# A minibinder against a Hymenobacter VbhA domain protein

A tryptophan stands out on the target helix at this binding site, its broad ring set beside a stretch of glycine, alanine, valine and isoleucine. The target is an antitoxin VbhA domain-containing protein from an unclassified Hymenobacter, possibly a single domain of it, and the binder has 94 residues.

Target sequence: MASPEFTPFPPDLPPAERQARLKRQSHVTWGVAIATIAGAAPSPIVLDALQGYIDGEQSLEDLMALYNPSEADTQALAATVRREKFTR

Starting binder: PPSVFEVIRLVIKVIGGMMASPEGRKEVLERLKDPEKRKELFKEIRDRLKEELQKELGYSEERAEKVADGIEKYMRRHEEDFVAFLIDFLKKFD

Every structure and outcome here reflects a computed view of the interface, with nothing measured at the bench. All swaps are in the binder. Each mutant is built on and compared with the reference, meaning the best design so far.

At the start, Val4, Phe5, Val7 and Ile8 of binder helix 1 meet a largely nonpolar target surface. Binder helix 4 runs along the target from Ala38 past Trp30 to Lys23.

## The start of helix 1

The first mutant changes valine 4 to isoleucine and phenylalanine 5 to tyrosine. Of the two designs, the reference is the better predicted binder. Its Val4 rests against target Ala35 and Pro42, and its Phe5 sits among target Val46, Leu50, Leu63 and Tyr67. The mutant cannot be placed reliably on the target. Extra bulk at position 4 or a hydroxyl in a greasy pocket could be responsible, but the swaps are not separated.

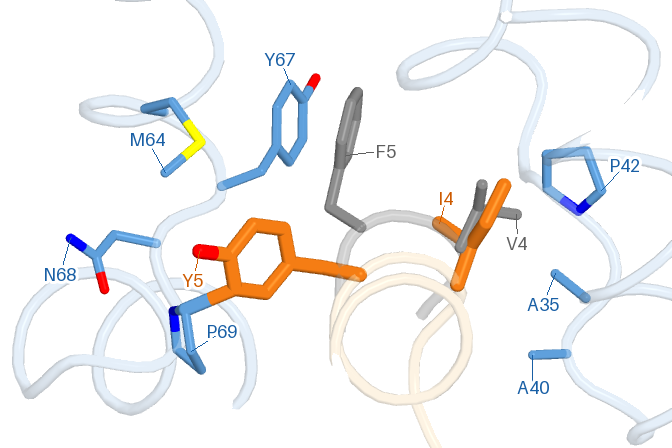
Valine 4 to isoleucine and phenylalanine 5 to tyrosine (old side chains gray, new ones orange), with target residues in blue, including Ala35, Pro42 and Tyr67. Here and below, any dashes link polar atoms that lie close in one sampled model; the description keeps to bonds found in a majority of the models.

## Along the target's Trp30 helix

With tyrosine 74 to leucine, in helix 4, the predicted grip tightens. Tyr74 contacts target Trp30, Ala33, Ile34 and Ile37, and leucine keeps all but Ile34. A compact aliphatic side chain may suit this nonpolar patch better than a long ring with a polar tip. This mutant becomes the reference.

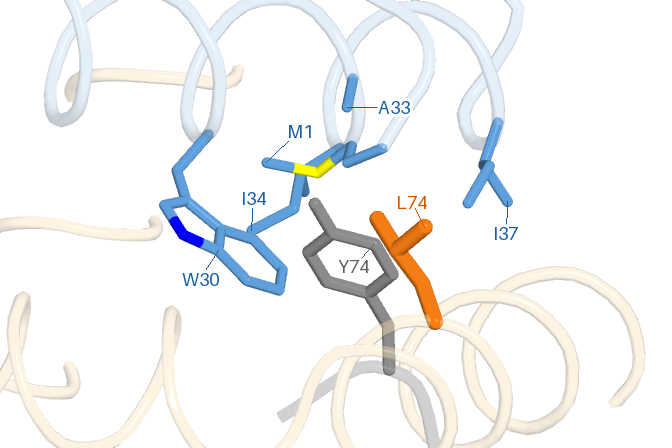
Tyrosine 74 to leucine beside target Trp30, Ala33, Ile34 and Ile37.

Tyrosine 59 to tryptophan is classed as affinity-reducing in the prediction. From a binder loop, Tyr59 hydrogen-bonds to the backbone of target Ala38. The mutant has no dependable bound position, perhaps because the larger ring cannot offer a donor where the tyrosine hydroxyl does.

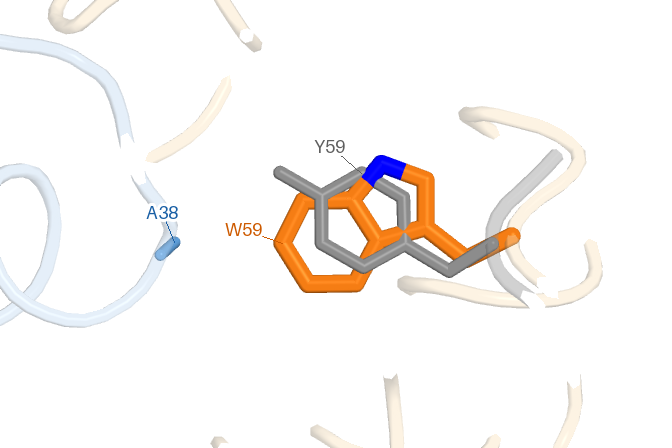
Tyrosine 59 to tryptophan near target Ala38, with the mutant overlaid on the reference pose.

With phenylalanine 85 to glutamate, the binder is expected to grip far worse. Phe85, on helix 4, lies against target His27 and Trp30, while the mutant's placement is uncertain. In this reference, the phenyl ring probably gives those target rings cover that a carboxylate cannot replace.

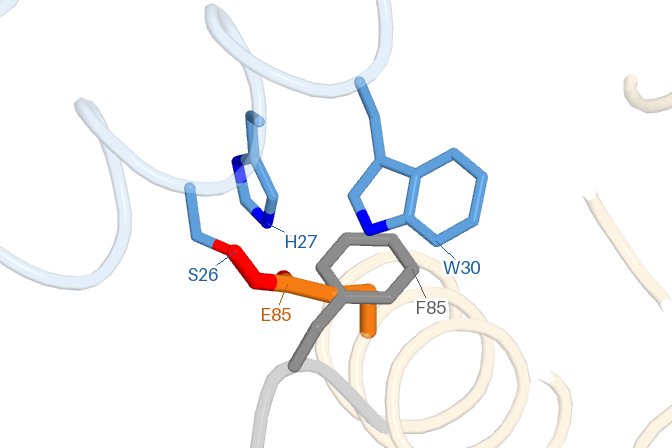
Phenylalanine 85 to glutamate beside target Ser26, His27 and Trp30.

## The edge and face of helix 1

Glutamate 6 to tryptophan is predicted to come out far behind the reference. Glu6 has no stable contact with the target, yet the mutant yields no trustworthy complex. The contacts do not explain this loss.

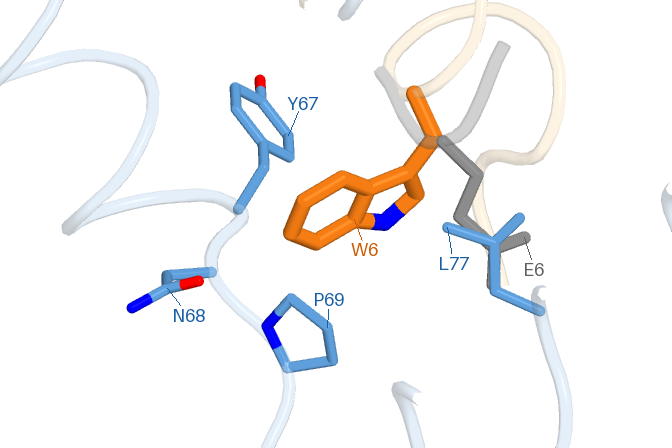
Glutamate 6 to tryptophan with target Tyr67, Asn68, Pro69 and Leu77.

Between the isoleucine 8 to valine mutant and the reference, the better modelled binder is the reference. Ile8 lies over target Gly31, where the lack of a side chain leaves room for the binder to fill. The mutant's position is unresolved, and valine, one carbon smaller, may not reach far enough.

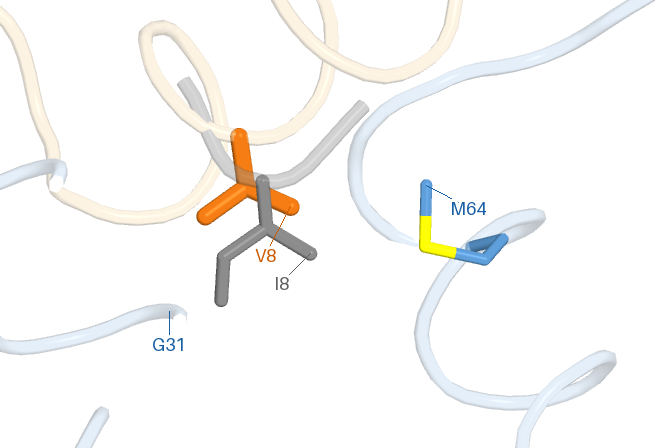
Isoleucine 8 to valine near target Gly31 and Met64.

## Helix 4 and the binder's N-terminal end

When proline 2 to tyrosine is paired with leucine 74 to arginine, the computed grip loosens sharply. Pro2, in the opening loop, only grazes target Ala38 and Ala40, whereas Leu74 sits against target Trp30, Ala33 and Ile37. No reliable bound arrangement emerges. A charge in that nonpolar patch is a plausible cause, though the new tyrosine may contribute.

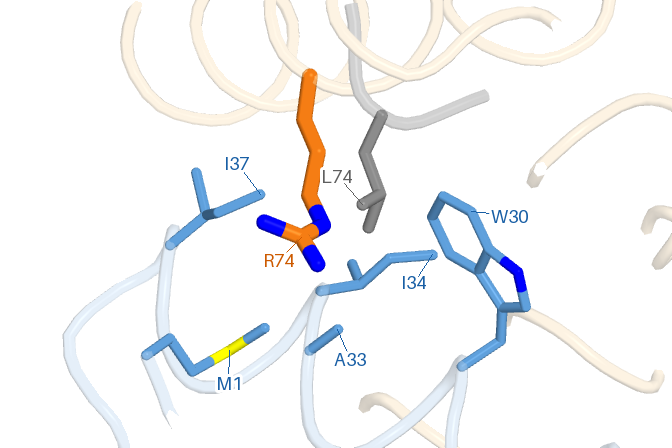
Leucine 74 to arginine beside target Trp30, Ala33, Ile34 and Ile37.

Valine 67 to leucine is predicted to be strongly affinity-reducing. Val67 fits against target Ile37 and Ala38, and the mutant cannot be positioned with confidence. Both side chains are hydrophobic, so the likely problem is leucine's longer reach or different branching.

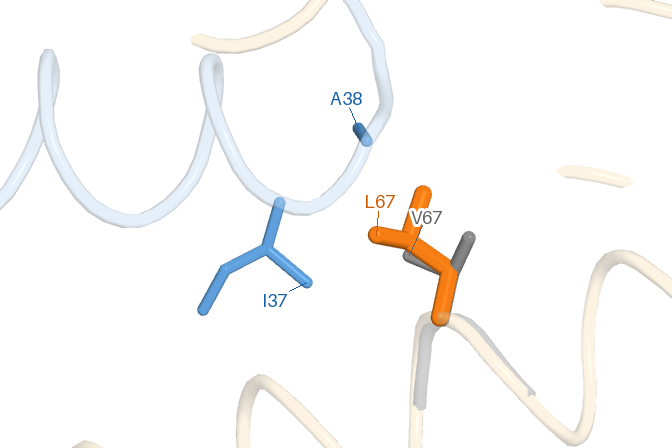
Valine 67 to leucine near target Ile37 and Ala38, with the mutant overlaid on the reference pose.

With phenylalanine 85 to histidine, the modelled binder grips far worse. The packing of Phe85 against target His27 and Trp30 gives way to an ill-defined complex. Histidine keeps a ring but is more polar, which suggests, as glutamate does, that this reference depends on nonpolar cover here.

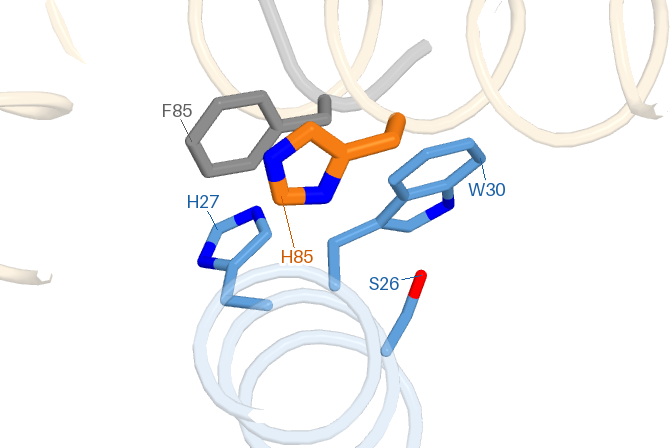
Phenylalanine 85 to histidine beside target Ser26, His27 and Trp30.

A mutant with glutamate 6 to methionine and aspartate 88 to glutamine is expected to finish far behind the reference. Glu6 has no lasting target partner, but Asp88 now touches and hydrogen-bonds to target His27. The mutant has no clear binding mode. Disturbing that bond may matter, although an effect from position 6 cannot be excluded.

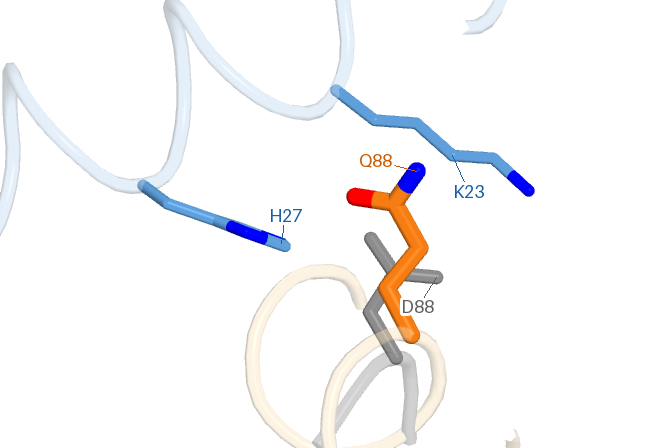
Aspartate 88 to glutamine near target Lys23 and His27, with the mutant overlaid on the reference pose.

## Around the ring of target Trp30

The next mutant combines methionine 75 to leucine with phenylalanine 82 to isoleucine, and the reference is predicted to be the better binder of the two. Met75 brushes target Trp30, while Leu75 makes no consistent contact. Ile82 still meets that ring, as Phe82 does. The binder settles differently, with its Leu74 trading target Trp30 for Ile34, its Val11 leaving target Ile34 and its Val4 leaving target Ala40. Thinner cover of the tryptophan may explain the loss.

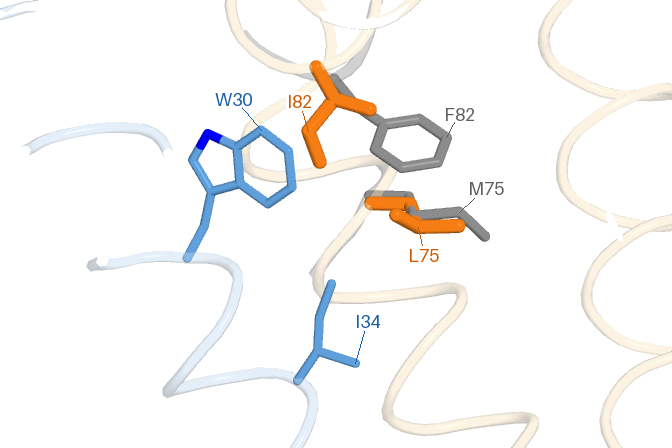
Methionine 75 to leucine and phenylalanine 82 to isoleucine near target Trp30 and Ile34, with the old binder overlaid on the new pose.

With valine 11 to tryptophan and phenylalanine 85 to glutamate, the predicted grip tightens greatly. On helix 1, Val11 reaches only target Ile34, but Trp11 spans target His27, Trp30 and Ile34. Glu85 replaces the phenylalanine's packing with hydrogen bonds to target Ser26 and Trp30. The binder repositions, bringing its Val4, Val7 and Ile8 against target Val32, Gly31 and Val28, respectively. It gives up the Tyr59 hydrogen bond, along with the contacts of Val4 with target Ala40 and Leu74 with target Ala33.

The glutamate swap alone is strongly unfavorable in prediction, so its effect depends on context. Trp11 plausibly takes over the aromatic cover and frees position 85 for a polar role, although Trp11 is not tried alone. Both swaps enter the reference.

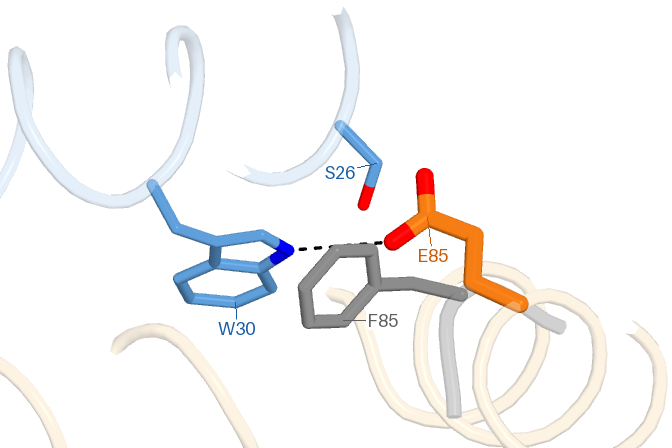
Phenylalanine 85 to glutamate beside target Ser26 and Trp30, with the old binder overlaid on the new pose.

## Helix 1 over target Gly31

Isoleucine 8 to methionine together with leucine 49 to methionine is computed to be affinity-reducing. Ile8 now nestles among target His27, Val28, Gly31, Leu50 and Leu60. Met8 keeps only Gly31 and Leu50 of these and adds target Met64. On helix 3, Met49 just skims target Ile34, which Leu49 presses against. The binder moves, and its Phe5 loses target Leu63. Flexible methionines may fill these spaces less well than branched side chains, but either swap could be the cause.

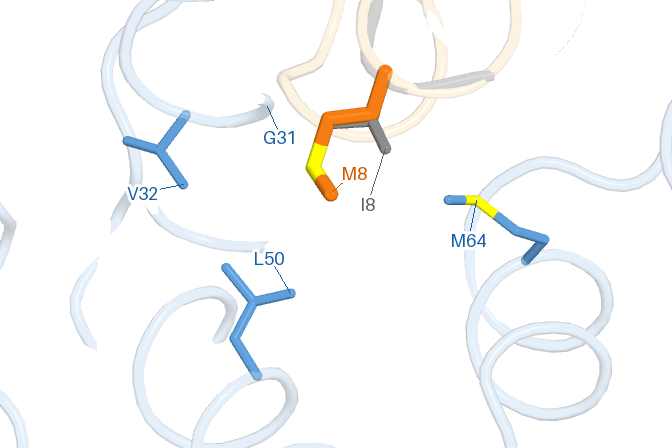
Isoleucine 8 to methionine among target Gly31, Val32, Leu50 and Met64, with the old binder overlaid on the new pose.

With valine 7 to alanine, the binder is predicted to grip about the same. Val7 contacts target Gly31, Ile34 and Ala35, and alanine drops only Ala35. Elsewhere, binder Val4 gains target Leu50 and binder Ile71 gains target Ala33 and Ile37, while binder Phe89 loses target His27. These changes may cancel out, and the reference keeps Val7.

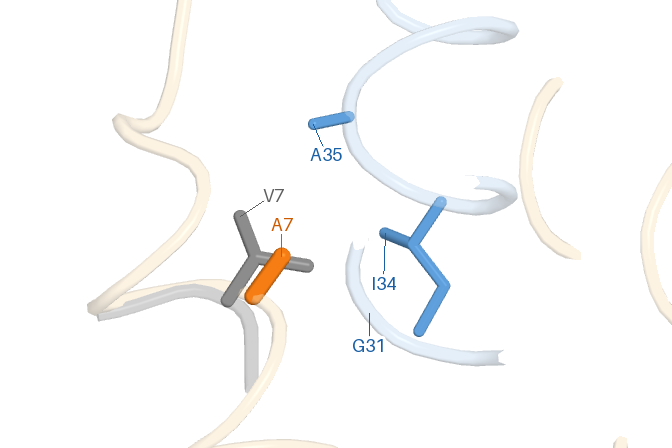
Valine 7 to alanine beside target Gly31, Ile34 and Ala35.

Isoleucine 8 to phenylalanine is expected to land far behind the reference. Phe8 retains target Gly31 and Leu50 but loses His27, Val28 and Leu60. The binder is displaced, parting its Val7 from target Gly31 and its Trp11 from target His27. The ring is probably too bulky to let the helices nest as before.

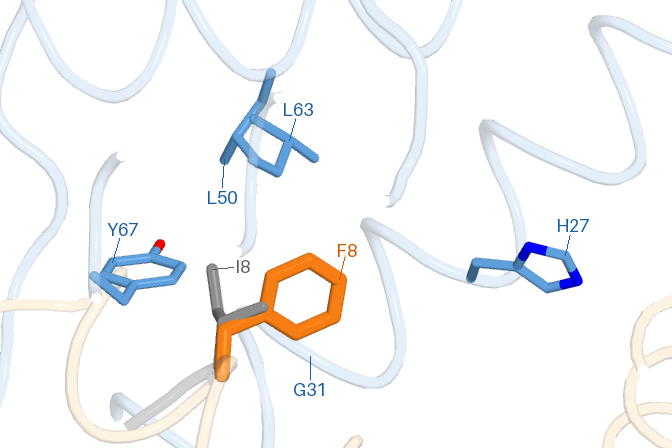
Isoleucine 8 to phenylalanine with target His27, Gly31, Leu50, Leu63 and Tyr67, with the old binder overlaid on the new pose.

## Beside target Leu60 and Met64

Set against a mutant carrying isoleucine 12 to phenylalanine and phenylalanine 82 to methionine, the reference is the better predicted binder. Ile12 touches target His27, whereas Phe12 meets target Leu60. Met82 preserves the contact with target Trp30. Binder Val4, Val7 and Ile8 lose target Val32, Gly31 and Val28, respectively, and although Val4 and Val7 find other partners, helix 1 seems less well seated. Neither swap can be singled out.

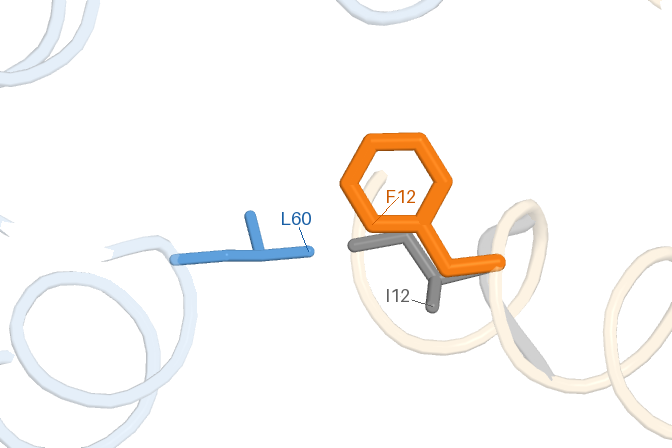
Isoleucine 12 to phenylalanine near target Leu60, with the old binder overlaid on the new pose.

With glutamate 6 to lysine, the modelled grip tightens. Either side chain makes only glancing contact with target Met64, so direct packing does not explain the gain. Elsewhere, binder Pro2 picks up target Val46 and Tyr67, and binder Ile71 picks up target Ile37. A positive charge may also suit the acidic stretch around target Glu61, though no salt bridge is seen. Lys6 joins the reference.

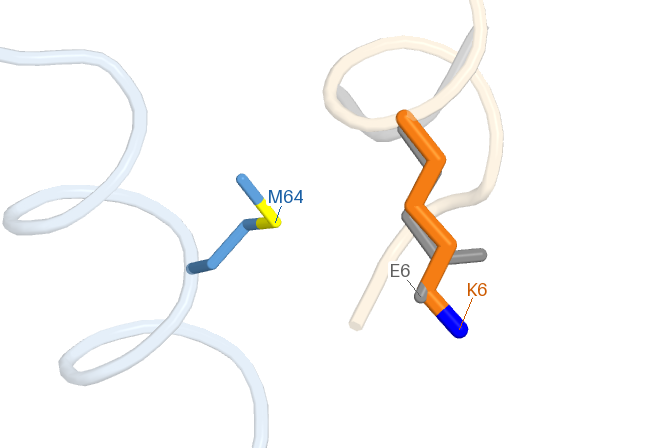
Glutamate 6 to lysine beside target Met64.

Lysine 6 to glutamine plus arginine 9 to methionine is classed as strongly affinity-reducing in the computation. Lys6 lightly touches target Met64 and Arg9 lies against it, while the mutant finds no convincing position. Both swaps remove positive charge, which fits an electrostatic explanation, but a change in packing at position 9 could also be responsible.

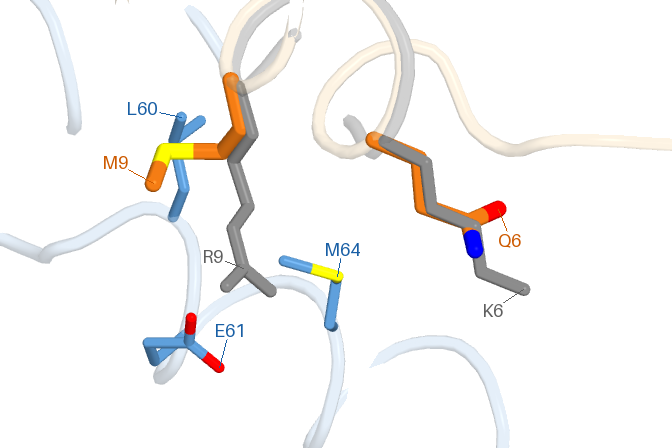
Lysine 6 to glutamine and arginine 9 to methionine near target Leu60, Glu61 and Met64, with the mutant overlaid on the reference pose.

With isoleucine 8 to methionine on its own, the binder is predicted to grip far worse. Met8 holds target Gly31 and Leu50 but lets go of His27, Val28 and Leu60. As the binder shifts, its Pro2 loses target Val46 and Tyr67, and its Val4 moves from target Val32 toward Ala40 and Val46. Taken with the valine and phenylalanine mutants, this suggests that isoleucine's shape matters beyond its hydrophobicity.

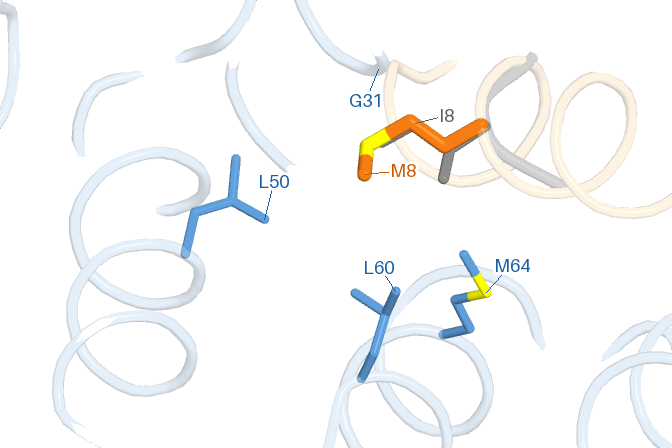
Isoleucine 8 to methionine among target Gly31, Leu50, Leu60 and Met64, with the old binder overlaid on the new pose.

## The whole interface

The best design carries glutamate 6 to lysine, valine 11 to tryptophan, tyrosine 74 to leucine and phenylalanine 85 to glutamate. It is predicted to bind far better than the starting binder, and its interface is modelled with confidence.

Final binder: PPSVFKVIRLWIKVIGGMMASPEGRKEVLERLKDPEKRKELFKEIRDRLKEELQKELGYSEERAEKVADGIEKLMRRHEEDFVAELIDFLKKFD

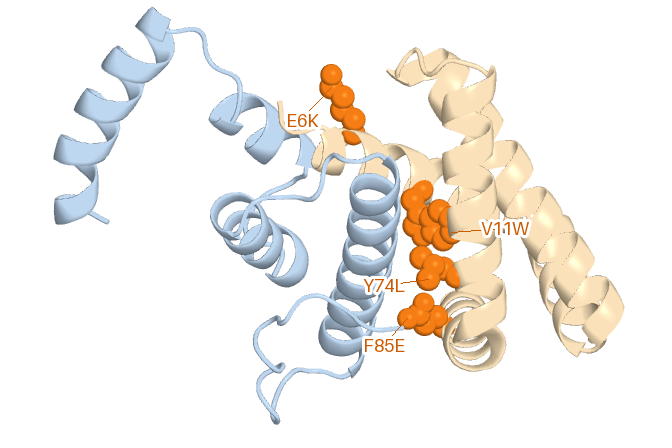
The final complex, with the target pale blue, the binder pale orange and the side chains that differ from the start shown as orange spheres.

The predictions favor a closely fitted, hydrophobic face on binder helix 1. Val4 meets target Val32, Ala35 and Pro42, and Phe5 fills the pocket around target Leu50 and Leu63. Ile8 sits over target Gly31, and the large ring of Trp11 covers target His27, Trp30 and Ile34. Position 7 accepts valine or alanine, and the edge near target Met64 does best with basic Lys6 and Arg9.

On helix 4, they favor nonpolar Ile71, Leu74, Met75 and Phe82 around target Trp30, with compact Val67 and the loop's Tyr59 beside target Ala38. Glu85 supplies hydrogen bonds to target Ser26 and Trp30, but is favored only alongside binder Trp11.

The predictions argue against reshaping binder position 8, enlarging positions 59 or 67, placing tryptophan at position 6, or making position 85 polar while position 11 is still valine. Less certainly, since the evidence comes from paired swaps, they also disfavor a hydroxyl on Phe5, a charge at position 74 and the removal of positive charge from positions 6 and 9.